# Interface mutations in a minibinder against a putative Se/S carrier protein

The starting design is a 94-residue minibinder that rests its third and fourth helices against a helix and neighbouring strands of its target, a putative Se/S carrier protein-like domain-containing protein from Bacillota. All structures and binding outcomes here are computed predictions, not laboratory measurements.

Target sequence: MDYYLFAARSVTHAQRMERLLSDAGISAKIRRAGATITERGCGYTLEIPRRHAARAMQACRAGGVLPVKVLFVSDDGMQEVEL

Starting design: SKDEKILKTLKKLAKKLPDKNAVDFSKDFLKKAKKYFKNDPEVQELIEITEERAERIIKKVKNLPKKERQKELKKYFKDLLKLFLDGVKEILNQ

Predicted structure:
Amino acid sequence: MDYYLFAARSVTHAQRMERLLSDAGISAKIRRAGATITERGCGYTLEIPRRHAARAMQACRAGGVLPVKVLFVSDDGMQEVEL
Amino acid sequence: SKDEKILKTLKKLAKKLPDKNAVDFSKDFLKKAKKYFKNDPEVQELIEITEERAERIIKKVKNLPKKERQKELKKYFKDLLKLFLDGVKEILNQ
């Protein structure tokens, strides 16, 4: 039930993160983000299982392609977090 | 504009993705896009990352039986082309 969303500004940004995660053995699905998840130009998210979130962020840092923001999603809703 | 007319044409073409030979269709589709947008480096970058993603999809399903593999390739490449066209629209609307 619990998962993370890594937000991206564009399709190219999202796909570059997806590549880094795939190389690290982490499967992440790209979805079009709703308007409420937007910073200016932020339109996509990668859904990442809770157990992989720390490793996913490490892969993004190592590859130099960082999410605009990270959201934690649970039954209690959605909140911006730092990993 | 001429780029927006090309985008509309590509959207119509993408709807014709076949049940069989989705890979060949999509490679030809991306080749056409590469030619149409040859002077747009942002679209060229998007094409490149999309081609890399296409190769990862092919590799992911390579060991499936032929019938199941064709079904998965159709599904994945439909999503791949849709996401690509969303990206082109973003670039053109900047």

Along binder helix 3, E45, E52, R53 and R56 meet complementary charges: E45 pairs with target R16, E52 with target R19, and both arginines with target E18. Binder L46 touches target V11, I49 lies against target Q15, R16 and R19, and T50 hydrogen-bonds to target Q15. On helix 4, L83 nestles among target V11, Q15, I30 and Y44, while E90 hydrogen-bonds to target Y44 and the backbone of V11.

Each trial mutates the working design, the best binder so far, and is compared with it.

## 1. L46->M + R56->N + E90->Y

With L46->M + R56->N + E90->Y, predicted affinity falls sharply. The variant cannot be placed reliably on the target, so its contacts are unknown. Asparagine lacks the charge that paired binder R56 with target E18, and tyrosine replaces a carboxylate suited to the backbone of target V11. Either could matter, as could the methionine beside V11.

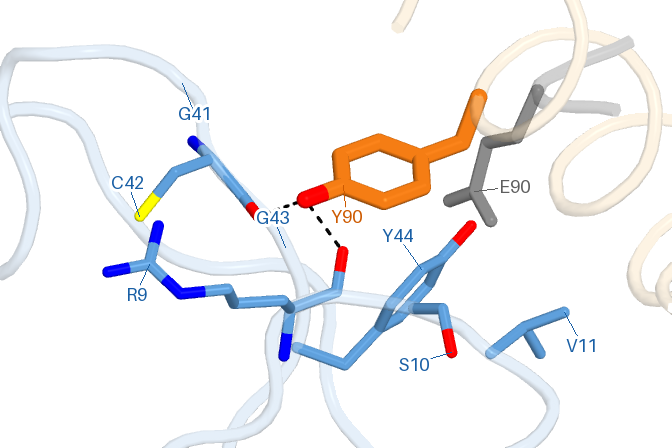
E90->Y near target S10, V11 and Y44, with the old side chain in gray, the new one in orange and target residues in blue. Here and below, any dashes link polar atoms that lie close in one sampled model; the description keeps to bonds found in a majority of the models.

## 2. L46->M + R53->E

Predicted affinity is far lower for L46->M + R53->E, and no dependable complex emerges. Binder R53 formed a salt bridge with target E18, which a glutamate would probably repel. L46->M, which alters the contact with target V11, is also present in trial 1 and may share the blame.

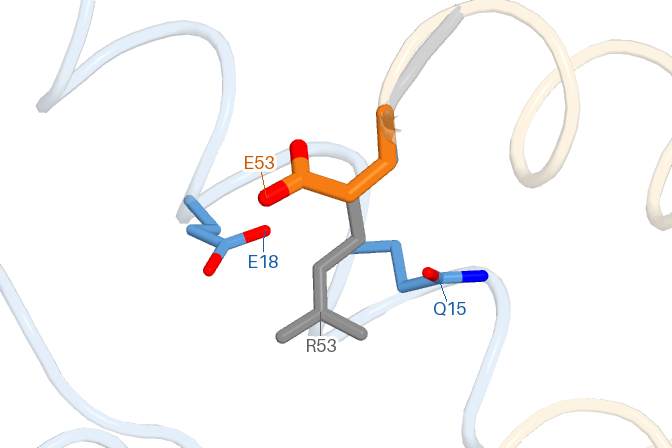
R53->E beside target Q15 and E18, with the variant overlaid on the earlier pose.

## 3. R53->E + L83->D

The pair R53->E + L83->D lowers predicted affinity greatly and leaves the binder's position uncertain. Besides reversing the charge opposite target E18, it puts a carboxylate where leucine sat among target V11, I30 and Y44. Burying a charge in such nonpolar surroundings is usually costly, so both mutations are plausible causes.

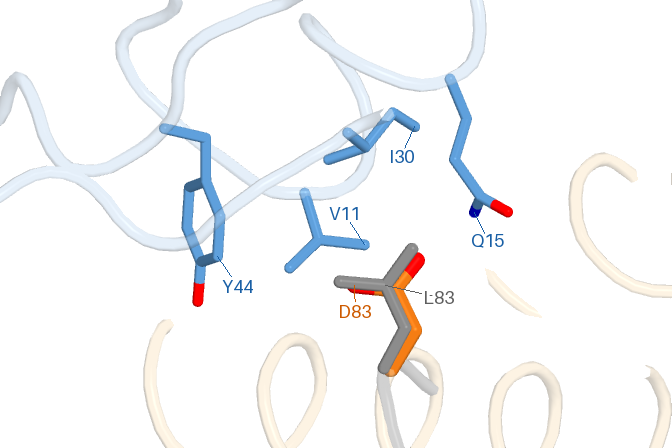
L83->D among target V11, Q15, I30 and Y44, with the variant superimposed on the earlier pose.

## 4. R53->N + R56->E + E90->Y

The modelled interface deteriorates severely under R53->N + R56->E + E90->Y. With no trustworthy placement, only the old contacts offer clues. Both arginines that paired with target E18 are gone, one replaced by a like charge, and binder position 90 loses the carboxylate that bonded to target V11 and Y44.

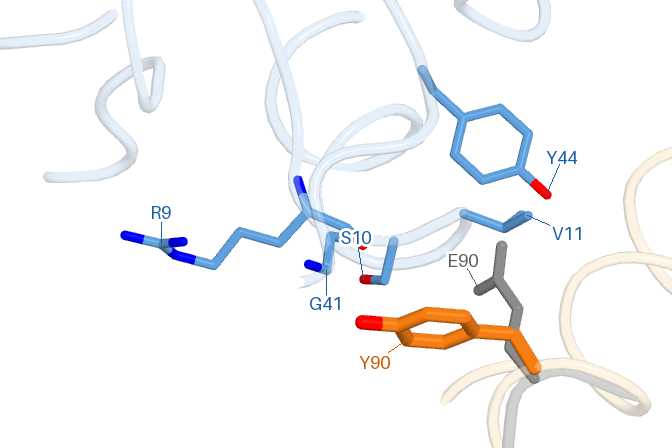
E90->Y near target S10, V11 and Y44, with the variant set onto the earlier pose.

## 5. L46->N + R56->G

For L46->N + R56->G, predicted affinity falls steeply, and the binding geometry is unresolved. Asparagine is a polar substitute for the leucine that touched target V11. Glycine removes the side chain that reached target E18 and R19, and may also loosen binder helix 3.

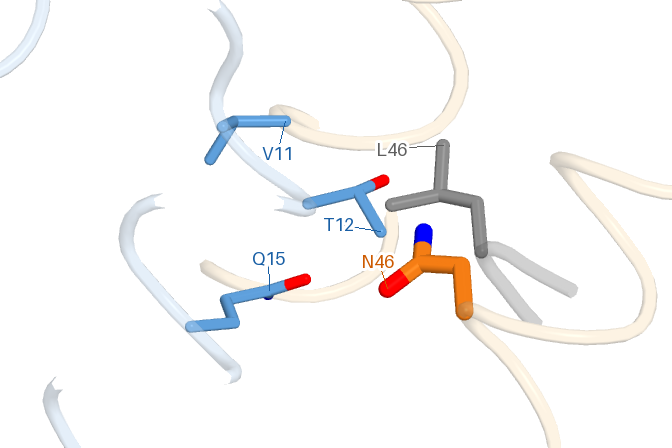
L46->N alongside target V11, T12 and Q15.

## 6. R53->N + D86->M

R53->N + D86->M gives a much lower predicted affinity. Binder N53 hydrogen-bonds to target Q15 in place of the arginine's salt bridge with E18. Binder M86 rests against target R32 and Y44, which the aspartate only grazed, and binder D79 gains a salt bridge with target K29. These gains apparently cannot offset leaving E18, although neither mutation is tested alone.

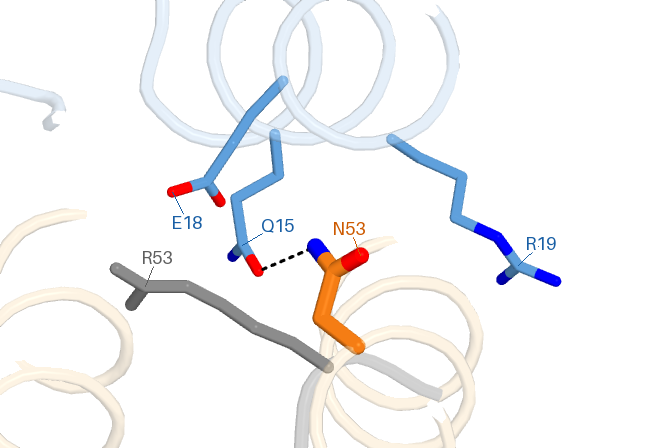
R53->N with target Q15, E18 and R19.

## 7. E52->R + R56->Y + D86->M

Predicted affinity falls with E52->R + R56->Y + D86->M, though less than in the preceding trials. Binder R52 reaches target D23 but brings a positive charge close to target R19, the glutamate's former partner. Binder Y56 gives up the bridge to target E18 and only brushes S22 and S27, while binder M86 settles against target V11 and Y44.

Nearby contacts rearrange: among other changes, binder E45 picks up target R19 and binder T50 loses its bond to target Q15. Poorer charge matching is a likely cause of the decline.

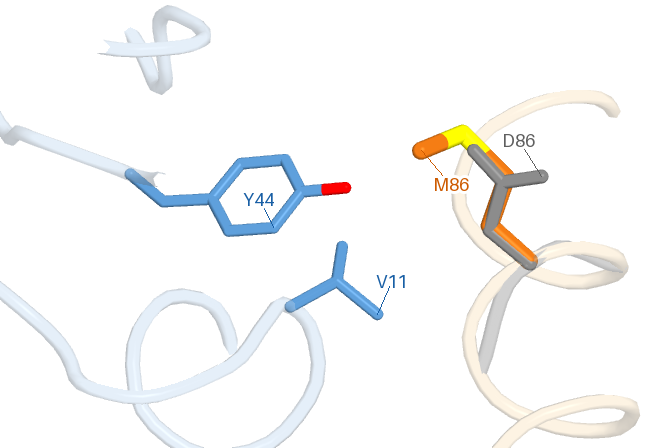
D86->M beside target V11 and Y44, with the old binder overlaid on the new pose.

## 8. E45->Y + T50->I + L83->F

After E45->Y + T50->I + L83->F, predicted affinity is far lower and the binder has no reliable placement. Tyrosine cannot keep the salt bridge to target R16, isoleucine has no hydroxyl to offer target Q15, and phenylalanine may crowd the leucine's site by target I30 and Y44. The starting design remains the working design.

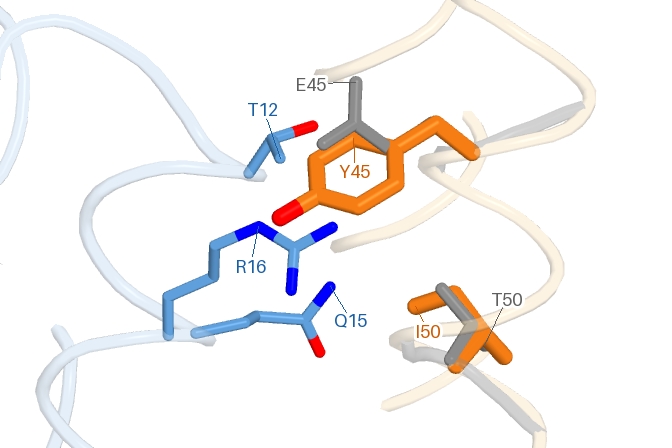
E45->Y + T50->I near target T12, Q15 and R16, with the variant overlaid on the earlier pose.

## 9. I47->V + I49->V

With I47->V + I49->V, predicted affinity rises. Each side chain loses one carbon while staying branched and hydrophobic. Binder V49 keeps the contacts with target Q15 and R16 and touches T12 instead of R19. Binder position 47 has no persistent target contact before or after, so any effect there is probably indirect. The helix may sit more snugly, but neither mutation can be credited alone. Both enter the working design.

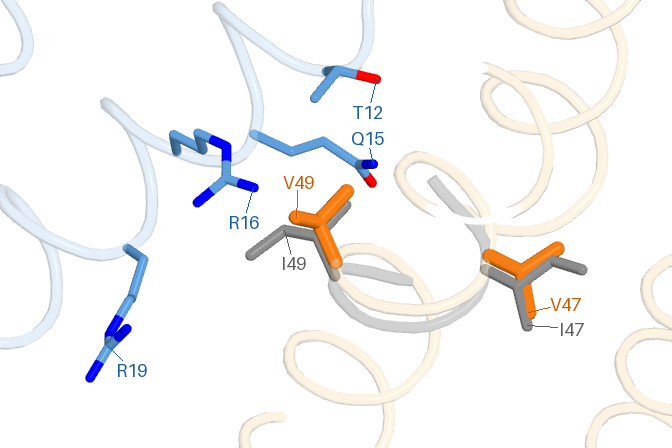
I49->V + I47->V with target T12, Q15, R16 and R19.

## 10. E4->K + R53->L

E4->K + R53->L makes the modelled interface deteriorate greatly. Binder L53 lies against target Q15, E18 and R19 but cannot reproduce the arginine's salt bridge with E18. Binder R56 also loses its bridge to that residue, and V49 parts from target T12. Position 4, on binder helix 1, makes no lasting target contact in either form, so the lost charge pairing is the likelier explanation.

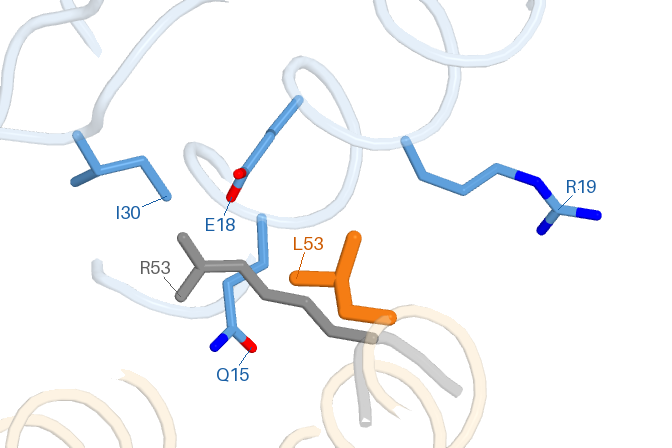
R53->L facing target Q15, E18, R19 and I30.

## 11. T50->R + R53->Y + K82->E

Predicted affinity is much lower with T50->R + R53->Y + K82->E. Binder R50 preserves the threonine's hydrogen bond to target Q15 and takes over the E18 salt bridge from binder position 53, where tyrosine now leans against that glutamate. Binder position 82 has no stable target contact as either lysine or glutamate.

The binder shifts, drawing its E45 out of packing with target T12 and R16 and moving its L46 from target V11 to Q15. Binder V49 gains target R19, and binder R56 bonds to target S22. This mixture does not readily explain so large a fall.

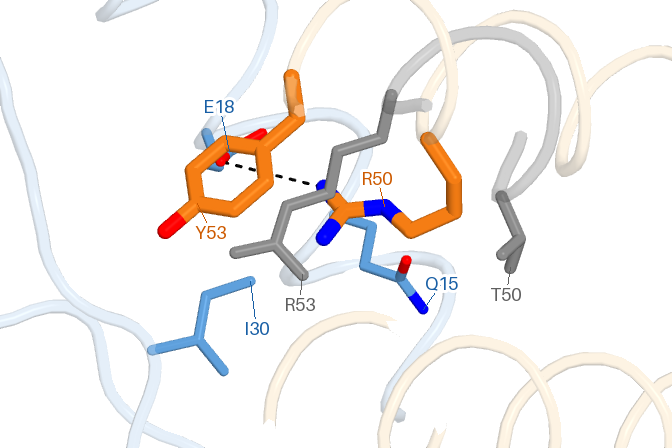
T50->R + R53->Y with target Q15, E18 and I30.

## 12. V49->I + T50->R + R53->Y

Predicted affinity is higher with V49->I + T50->R + R53->Y. Binder R50 again bonds to target Q15 and pairs with E18, while binder Y53 lies against E18 in place of the old arginine. The restored I49 trades target T12 for R19. As the binder shifts, its E42 gains a salt bridge with target R16 and its L46 moves from target V11 to T12 and Q15. Binder E45 leaves target T12, and R56 releases target E18.

This variant differs from that of trial 11 only in having I49 and K82. The value of R50 and Y53 therefore seems to depend on the larger side chain at 49, the lysine at 82, or both. It becomes the working design, with V47 retained.

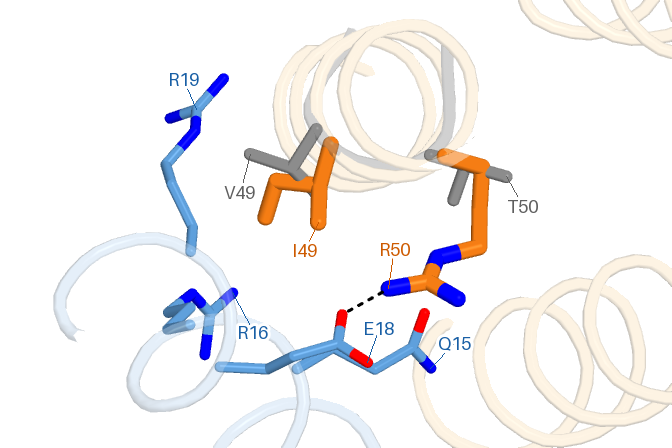
V49->I + T50->R against target Q15, R16, E18 and R19, with the old binder superimposed on the new pose.

## 13. L83->Q + E90->W

L83->Q + E90->W causes a large fall in predicted affinity, with no credible docking arrangement. In the working design, L83 touches target I30, and E90 hydrogen-bonds to target S10, T12 and the backbone of V11 and T12. A carboxylate suits this spot, where the start of a helix exposes backbone NH groups. Tryptophan cannot accept those bonds, and glutamine is probably a poorer partner for I30.

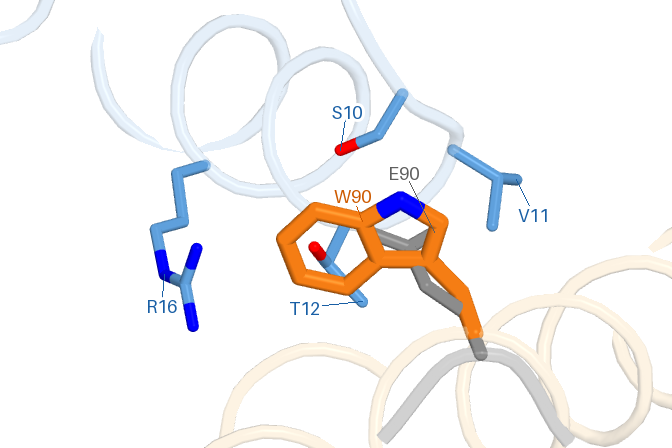
E90->W near target S10, V11, T12 and R16, with the variant set onto the earlier pose.

## 14. R50->Y + L83->S + E90->N

Under R50->Y + L83->S + E90->N, the modelled interface deteriorates drastically. The binder adopts a different pose, with its Y50 against target G64 and L66, and its S83 and N90 bonded to the backbone of target R61 and G63, respectively. Changing the partners of target E18, I30 and the helix start together probably leaves too little to hold the original site.

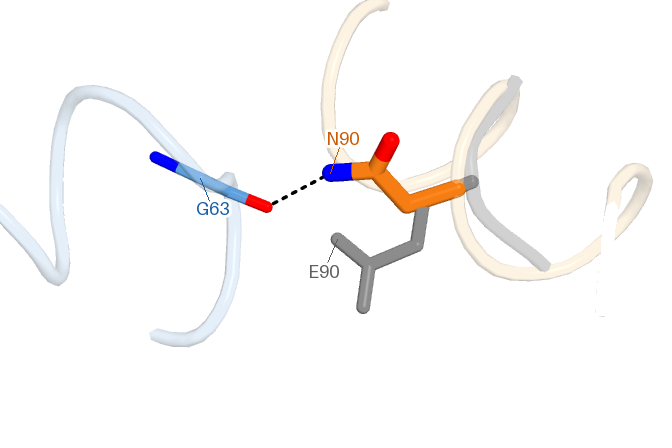
E90->N beside target G63, with the old binder overlaid on the new pose.

## 15. E42->R + L83->V

Predicted affinity falls a long way with E42->R + L83->V. Binder R42 finds no steady partner, whereas the glutamate paired with target R16. Binder V83 keeps the backbone hydrogen bond to target Q15 but rests against that residue instead of reaching I30. Binder D86 gains a bond to target Y44, while binder E90 and I91 lose their packing with target T12. The lost salt bridge and the shorter side chain may both contribute.

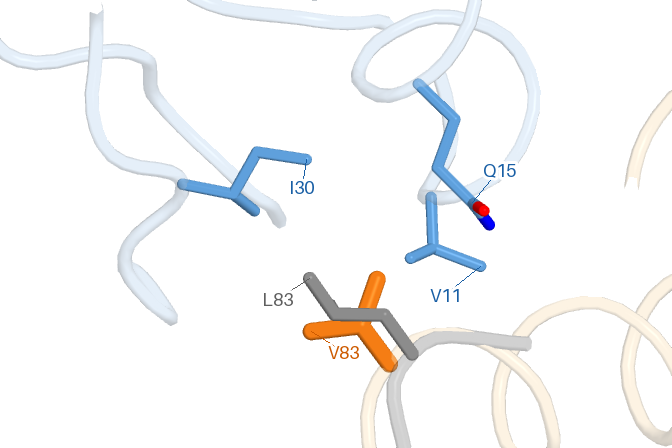
L83->V with target V11, Q15 and I30.

## 16. D86->G + E90->R

The combination D86->G + E90->R has far lower predicted affinity, and its position on the target is undetermined. Glycine removes the side chain that touched target V11 and may destabilize binder helix 4. Arginine brings a positive hydrogen-bond donor to target S10, V11 and T12, where the helix start should prefer an acceptor.

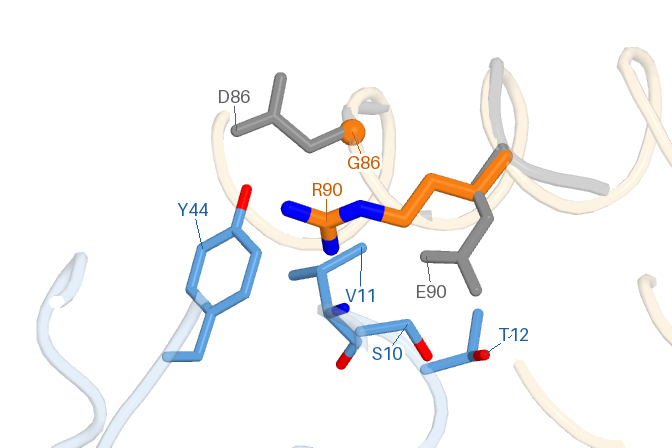
E90->R + D86->G near target S10, V11, T12 and Y44, with the variant superimposed on the earlier pose.

## The final design and what the target favors

The best design comes from trial 12 and differs from the start by I47->V + T50->R + R53->Y. Its predicted affinity is far higher than the starting design's, and its interface is modelled with confidence.

Final design: SKDEKILKTLKKLAKKLPDKNAVDFSKDFLKKAKKYFKNDPEVQELVEIREEYAERIIKKVKNLPKKERQKELKKYFKDLLKLFLDGVKEILNQ

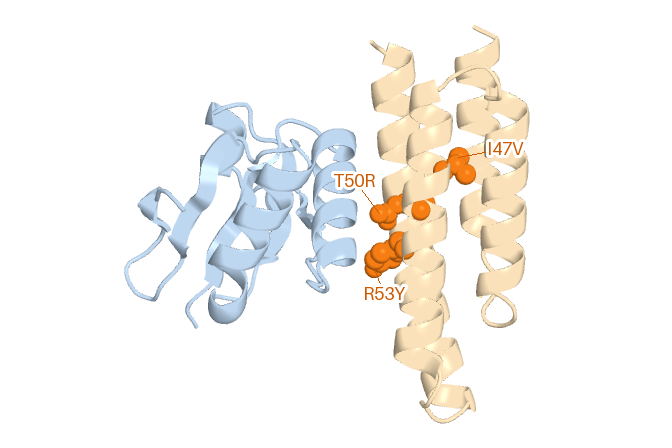
The whole final complex, with the target in pale blue, the binder in pale orange and side chains changed from the start as orange spheres.

The predictions favor a binder helix 3 that complements the target's charges: E42 and E45 opposite target R16, E48 and E52 opposite target R19, and an arginine for target E18. Binder R50 fills that role while also bonding to target Q15, with Y53 alongside and R56 bonding to target S22. This arrangement is favored with binder I49 and K82, but not with V49 and E82.

They also favor aliphatic side chains at binder positions 46 and 49 along the target helix, leucine at 83 to reach target I30, and glutamate at 90 to cap the helix start, flanked by D86 on target V11 and I91 on target T12. Every variant altering binder position 46, 83 or 90 has much lower predicted affinity, although always in company with other mutations. With that caveat, the predictions argue against leaving target E18 without a positive partner, facing target charges with like charges, putting glycine in the contacting helices, and replacing binder L83 or E90.